# Shaping a minibinder for a MazF family protein

The target, a MazF family transcriptional regulator from Acidiferrobacter sp. SPIII_3: MGAPAVGAVVLIPFPFSDLSGTKKRPALVLADVGRGDWVCAQITSNPYGDPVAVTLTEGDCVGGSLARTSYIRPGKLFTAHETLFVRVAASVREAILARVRHAVMALVQTGRLPVS

The starting minibinder, 94 residues long: GISDAELKKIIFRMLREILDAIQKQGFDPEIDKEIRSMIEKAIKAAEDGDYDKVYNILYFLAWFVDDQGPPGSDALARFINDEIDELKDLLDAR

Modelled complex:
Amino acid sequence: MGAPAVGAVVLIPFPFSDLSGTKKRPALVLADVGRGDWVCAQITSNPYGDPVAVTLTEGDCVGGSLARTSYIRPGKLFTAHETLFVRVAASVREAILARVRHAVMALVQTGRLPVS
Amino acid sequence: GISDAELKKIIFRMLREILDAIQKQGFDPEIDKEIRSMIEKAIKAAEDGDYDKVYNILYFLAWFVDDQGPPGSDALARFINDEIDELKDLLDAR
Repeated sequence: MGAPAVGAVVLIPFPFSDLSGTKKRPALVLADVGRGDWVCAQITSNPYGDPVAVTLTEGDCVGGSLARTSYIRPGKLFTAHETLFVRVAASVREAILARVRHAVMALVQTGRLPVS
Repeated sequence: GISDAELKKIIFRMLREILDAIQKQGFDPEIDKEIRSMIEKAIKAAEDGDYDKVYNILYFLAWFVDDQGPPGSDALARFINDEIDELKDLLDAR
């Protein structure tokens, strides 16, 4: 697999509940935090009423394919080592990355969702 | 190695088997429509010889089925992941 980059949509293994294998889930790579670790935001197929979810369409990607409209969740952050990345599925346009960055920064700065 | 024509035949068989499993699962009509759209995209990609795209779409399909499905959808997602692994082995053998 090629080296990860900020703005990549990667597939990450998650165990099935019985630990008999893995299902793969998409995530947006947001930041290089050194030693092969990357801060990522979860991508879901439903926004779940999240006021800060960023809609991601196939048209919002440069290279690769999402297969359907998805939702980047700026409040669902985690760190993953690049050896977990099964593949790079797509890369997002700069405008999408900027929107996600803005949402993440606002959440961390204020400590709460922007909608009451 | 496996020929391009043989690989396409296998992929179409995989997609038919996935469709049959989806029909048995009984997804909500709106979800079923999205699943069929993804499969149509995979068929087109296979026709174009873009097997990386087929592979990519199948991962998203497995994810979507698991995320949106009724109880028991873990088995379908696992089945699709097994098909993906088979496809990877076939592509690696070329």

The binder's helix 3 lays aromatic side chains across target L11, P26, I43, L66 and A67, while helices 2 and 4 add flanking contacts. The site also offers charges, including target K23, K24, R68, R87, D18 and E58.

All structures and binding outcomes here are computed rather than measured. Each variant is compared with its parent, the best design so far, and mutations always refer to the binder.

## 1. K41→Y, N56→K, D66→S

Problem: What happens when three polar positions in helices 2 and 3 change together?

Solution: Predicted binding is far weaker, with no reliable pose. In the parent, K41 and D66 form salt bridges with target E58 and K23, while N56 hydrogen-bonds to the target backbone at S65 and A89. Disrupting any of these could be responsible.

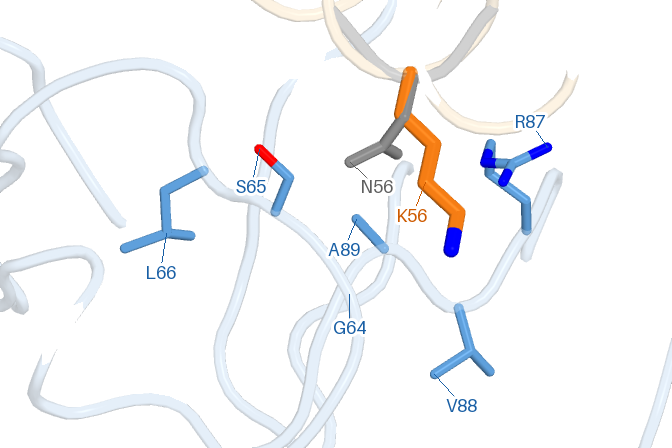
N56→K, overlaid on the parent's pose near target S65, R87 and A89, with the old side chain gray, the new orange and target residues blue. These views use one predicted model apiece and draw its polar contacts as dashes; the text goes by what most predictions agree on, which may be fewer bonds.

## 2. M38→I, F60→L, D67→G

Problem: How does isoleucine in helix 2 fare alongside two smaller residues in helix 3?

Solution: The trio is predicted to diminish binding sharply, leaving the binder's placement uncertain. The parent's M38 and F60 both rest against target A67, and D67 hydrogen-bonds to target S45. The replacements may fit less snugly, and glycine can also destabilize a helix.

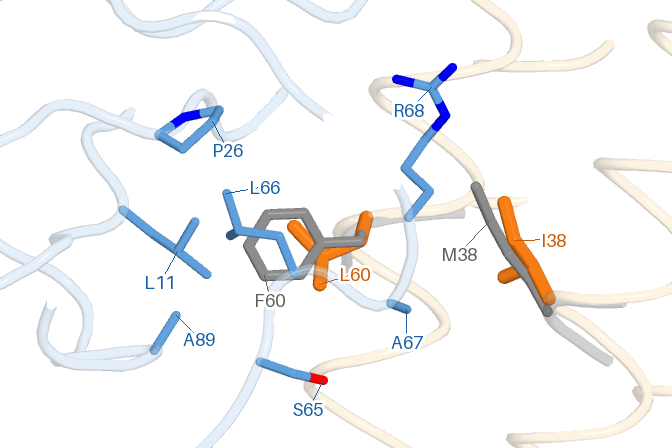
F60→L and M38→I near target P26, L66, A67 and R68.

## 3. D67→E

Problem: What does one extra methylene do late in helix 3?

Solution: Predicted binding is stronger, and this variant becomes the parent. Both acids hydrogen-bond to the backbone and side chain of target S45, so no new contact explains the gain. Glutamate's longer reach may allow more comfortable geometry.

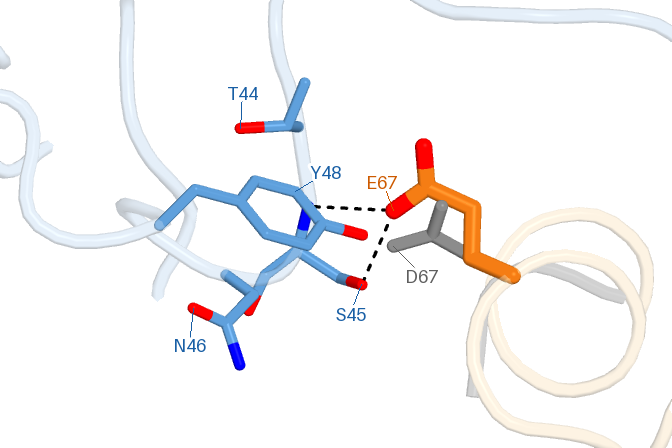
D67→E beside target T44, S45, N46 and Y48.

## 4. M38→I, F60→Y

Problem: What if isoleucine at 38 is paired with tyrosine at 60?

Solution: Predicted binding is much weaker, and no dependable pose emerges. Branched isoleucine may fail to reproduce methionine's fit against target A67 and R68, or tyrosine's hydroxyl may crowd the ring's surroundings near target P26 and L66. This variant cannot separate the two.

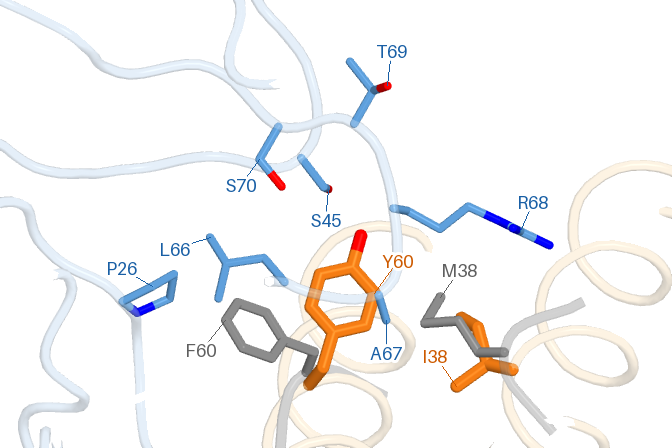
F60→Y and M38→I near target P26, A67, R68 and S70.

## 5. D52→N, D66→W, E67→L

Problem: How does helix 3 respond to neutralizing three acids?

Solution: The change is predicted to diminish binding greatly, with no trustworthy pose. Neutral residues cannot keep the salt bridges from D52 and D66 to target R87 and K23, and leucine's side chain cannot hydrogen-bond to target S45.

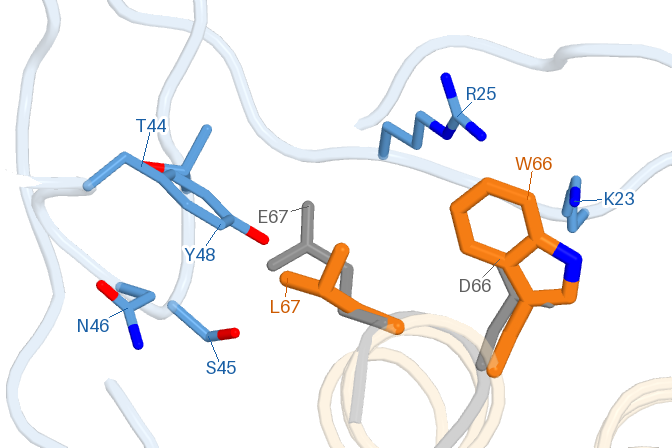
E67→L and D66→W, overlaid on the parent's pose near target K23, R25 and S45.

## 6. K41→N, E67→D

Problem: What comes of shortening a side chain in each of helices 2 and 3?

Solution: Predicted binding is weaker. N41 loses lysine's salt bridge to target E58 and its hydrogen bond to the backbone of target A67, which also loses contact with binder I57. D67 still bonds to target S45, but no longer to its backbone. Reach plausibly matters at both positions.

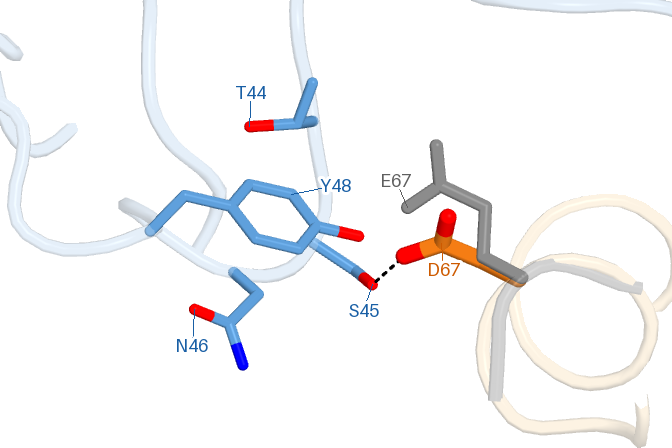
E67→D beside target T44, S45 and N46.

## 7. D66→N, N81→Y

Problem: What do an amide in helix 3 and an aromatic ring in helix 4 bring?

Solution: Together they are predicted to boost binding, and both carry forward. N81 only grazes the target, whereas Y81 lies against target F16, K23 and K24 and hydrogen-bonds to the K24 backbone. N66 swaps a salt bridge with target K23 for a hydrogen bond, and binder D74 loses its bond to target S17. The added packing probably drives the gain.

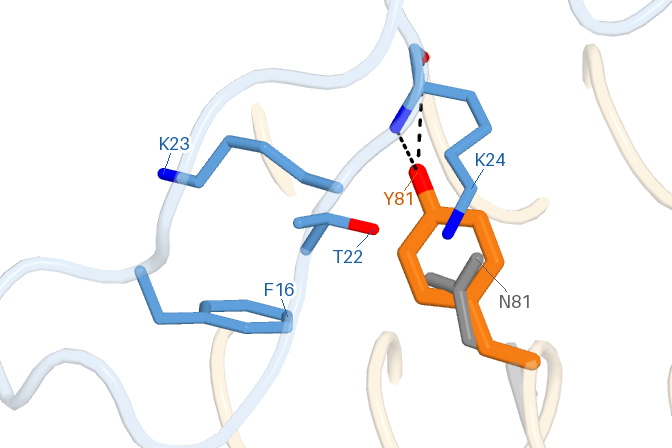
N81→Y among target F16, T22, K23 and K24.

## 8. M38→V, Y59→F, R78→Y

Problem: What follows from one mutation in each interface helix?

Solution: Predicted binding is far weaker, without a convincing pose. Tyrosine cannot replace R78's salt bridge to target D18. Valine also offers less reach toward target A67 and R68, and position 59 loses a hydroxyl near target K24 and R87, so the cause is unresolved.

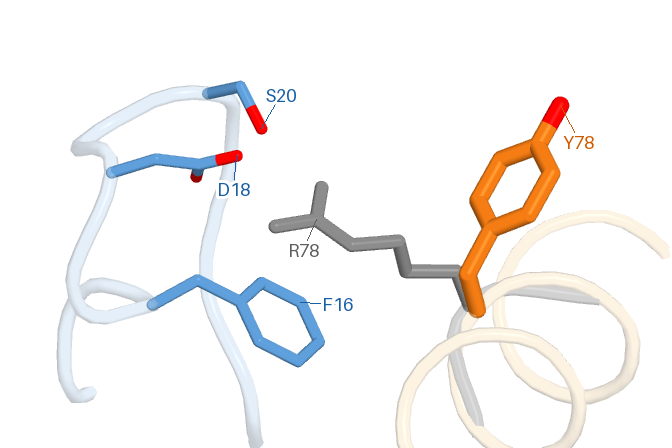
R78→Y, overlaid on the parent's pose near target F16, D18 and S20.

## 9. F60→Y, W63→F, R78→K

Problem: How do two ring swaps in helix 3 combine with lysine in helix 4?

Solution: The combination is predicted to boost binding and becomes the parent. Y60 leaves target P26 and A89, meets target R68 and hydrogen-bonds to target S70. F63 keeps tryptophan's contacts except target I43, and K78 preserves the bridge to target D18. Binder E67 gains a salt bridge to target R25.

Tyrosine at 60 is therefore acceptable in this setting. Perhaps the smaller F63 makes room for it, or perhaps M38→I is the trouble in variant 4.

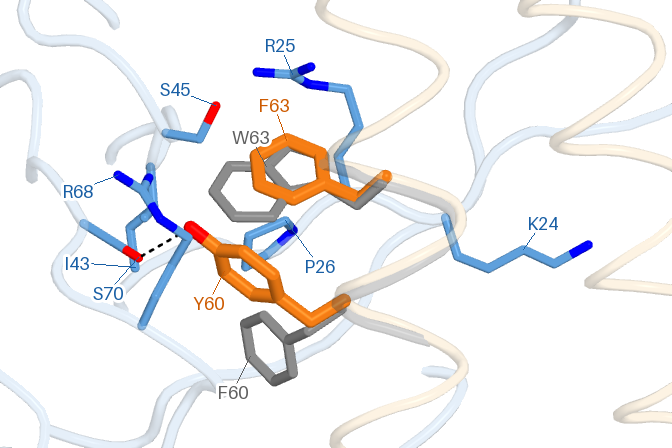
W63→F and F60→Y near target R25, P26, I43, R68 and S70.

## 10. D52→N, K88→V

Problem: What is the effect of removing a charge from each of helices 3 and 4?

Solution: Predicted binding is much weaker. D52 holds target R87 through a salt bridge and a backbone hydrogen bond, while N52 hardly reaches it. That loss is the likelier cause, since position 88 has no lasting target contact, although valine could affect its helix.

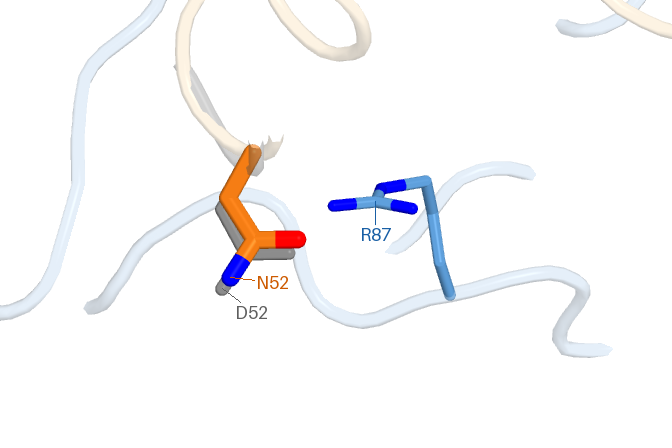
D52→N beside target R87.

## 11. Y81→E

Problem: How does an acid compare with the ring in helix 4?

Solution: This mutation alone is predicted to diminish binding sharply. E81 keeps the backbone hydrogen bond to target K24 and adds a salt bridge, but gives up packing against target F16, K23 and K24. A charge pair apparently cannot repay that lost surface.

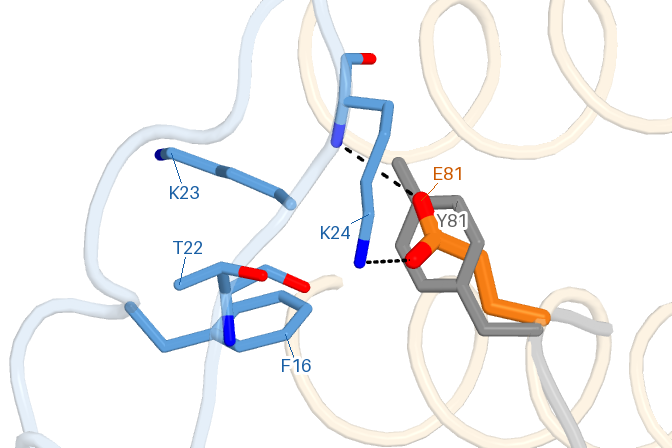
Y81→E among target F16, K23 and K24.

## 12. E34→D, N66→D, L90→V

Problem: What do aspartates in helices 2 and 3 do alongside valine in helix 4?

Solution: Predicted binding is essentially unchanged, so the parent stays. D34 keeps the salt bridge to target R68, D66 restores the one to target K23, and position 90 has no persistent contact.

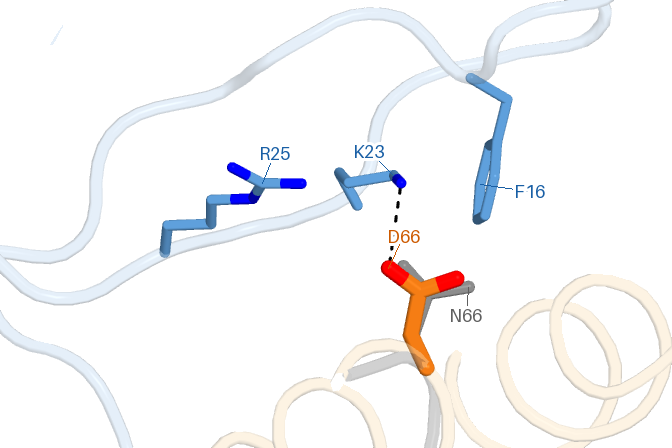
N66→D near target F16, K23 and R25.

## 13. F63→L, Y81→F

Problem: What if helix 3 gives up a ring and helix 4 a hydroxyl?

Solution: Predicted binding is far weaker, and the pose is uncertain. Leucine may cover target R25, P26, T44 and S45 less well than a flat ring, while F81 has no hydroxyl to offer the backbone of target K24. Either could matter.

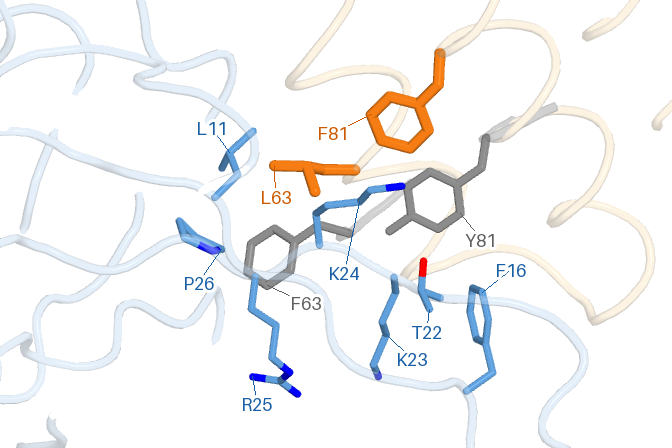
F63→L and Y81→F near target F16, K24, R25 and P26.

## 14. N56→Y, Y60→Q

Problem: What happens when an amide and a ring trade places along helix 3?

Solution: The exchange is predicted to diminish binding greatly, with no settled pose. Tyrosine may be too bulky where N56 bonds to target S65, R87 and A89. Glutamine probably cannot match Y60's broad contact with target L66, A67 and R68.

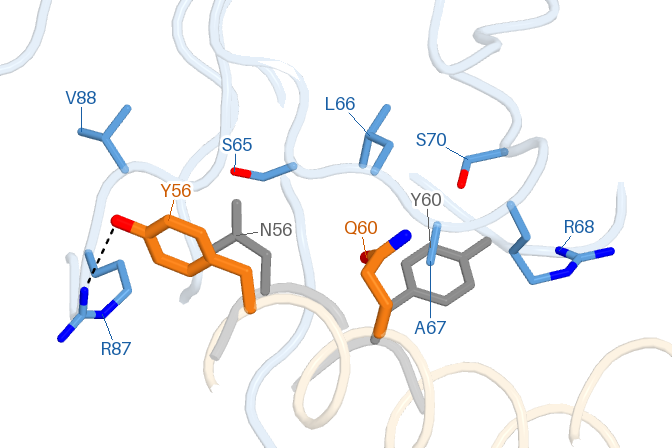
Y60→Q and N56→Y near target S65, A67, S70 and R87.

## 15. Y81→Q

Problem: How does a neutral amide fare at position 81?

Solution: Predicted binding is weaker. Q81 hydrogen-bonds to the target backbone at T22 and K24 but lacks tyrosine's packing. As with glutamate, polar contacts seem a poor substitute for a ring against target F16 and the neighboring lysines.

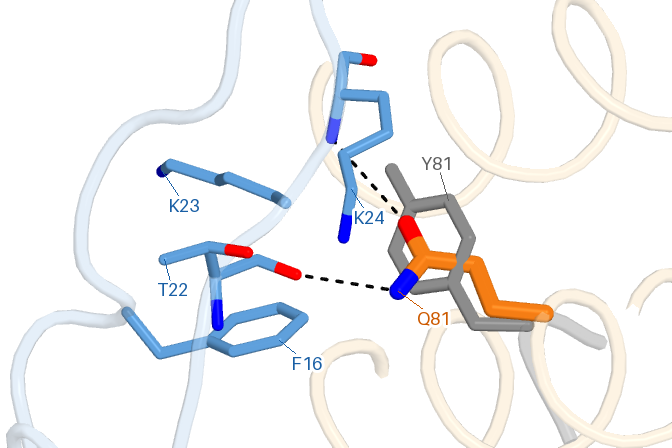
Y81→Q among target F16, T22, K23 and K24.

## 16. L7→A, E34→D, N66→D

Problem: What if the two aspartates come with alanine in helix 1?

Solution: Predicted binding holds about level, and the parent remains. Position 7 makes no sustained target contact, while D34 and D66 again pair with target R68 and K23. Both interface positions appear to tolerate conservative swaps.

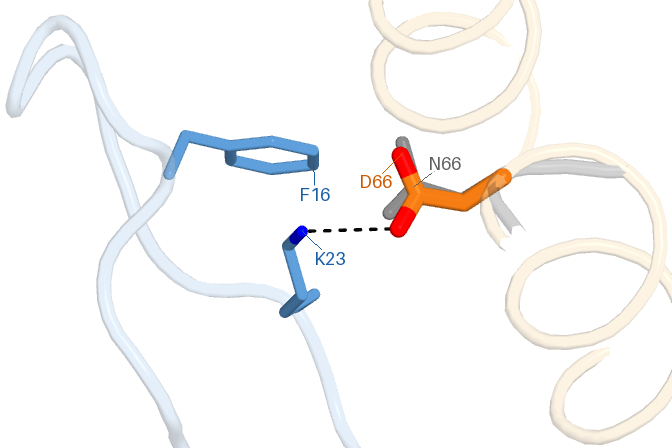
N66→D beside target F16 and K23.

## 17. A77→V, Y81→Q

Problem: How does glutamine at 81 behave with valine one helical turn away?

Solution: The pair is predicted to diminish binding. V77 touches target F16, as alanine does, and Q81 again bonds to the target backbone at T22 and K24. Valine's extra bulk apparently cannot replace the missing ring.

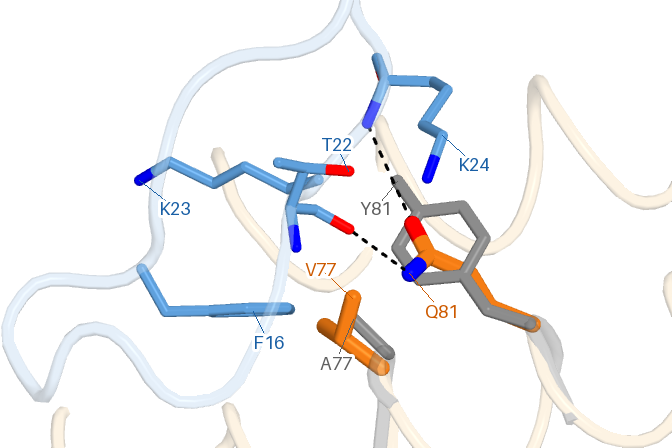
Y81→Q and A77→V near target F16, T22 and K24.

## 18. N56→Q, E67→M

Problem: What do a longer amide and a methionine do in helix 3?

Solution: Predicted binding is much weaker, with no reliable placement. Methionine cannot reproduce E67's salt bridge to target R25 or its hydrogen bonds to target S45. Glutamine may also overshoot the backbone partners of N56, target S65 and A89.

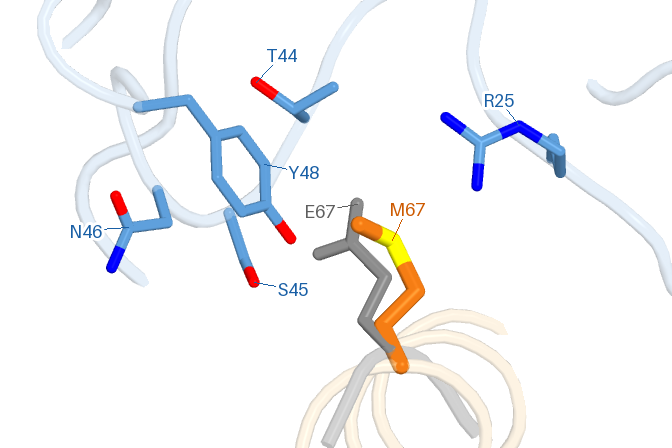
E67→M, overlaid on the parent's pose near target R25, T44 and S45.

## The resulting design

The best design overall is variant 9: GISDAELKKIIFRMLREILDAIQKQGFDPEIDKEIRSMIEKAIKAAEDGDYDKVYNILYYLAFFVNEQGPPGSDALAKFIYDEIDELKDLLDAR

It carries F60→Y, W63→F, D66→N, D67→E, R78→K and N81→Y. Its predicted binding is far stronger than the starting design's, with a confidently modelled interface.

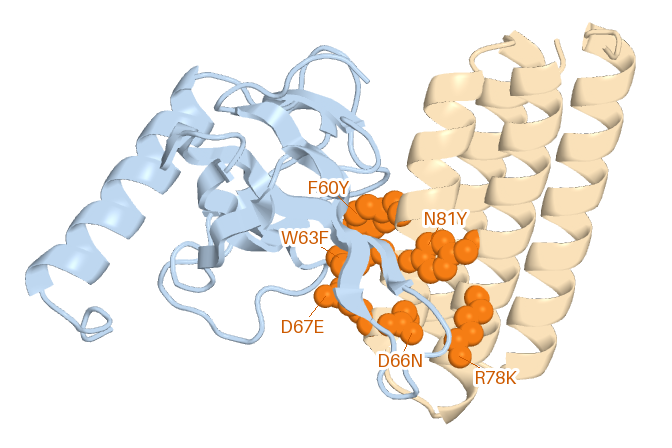
The final complex, with the target pale blue, the binder pale orange and side chains that differ from the start as orange spheres.

## What this target wants

The predictions favor an aromatic face on helix 3, with Y59, Y60, F63 and F64 covering the surface around target L11, P26, S45 and A67. Single mutations give the clearest lessons: glutamate over aspartate at 67, facing target R25 and S45, and tyrosine over glutamate or glutamine at 81, against target F16, K23 and K24.

Combined mutations suggest, less firmly, keeping flexible M38 against target A67 and R68 and compact N56 against the target backbone. They also favor complementary charges, with K41, D52 and K78 facing target E58, R87 and D18, respectively. Position 34 accepts either acid, and 66 accepts asparagine or aspartate.

The predictions argue against neutralizing 52 or 67, placing β-branched residues at 38, enlarging 56, or removing the rings at 60, 63 and 81, although only the change at 81 is tested in isolation.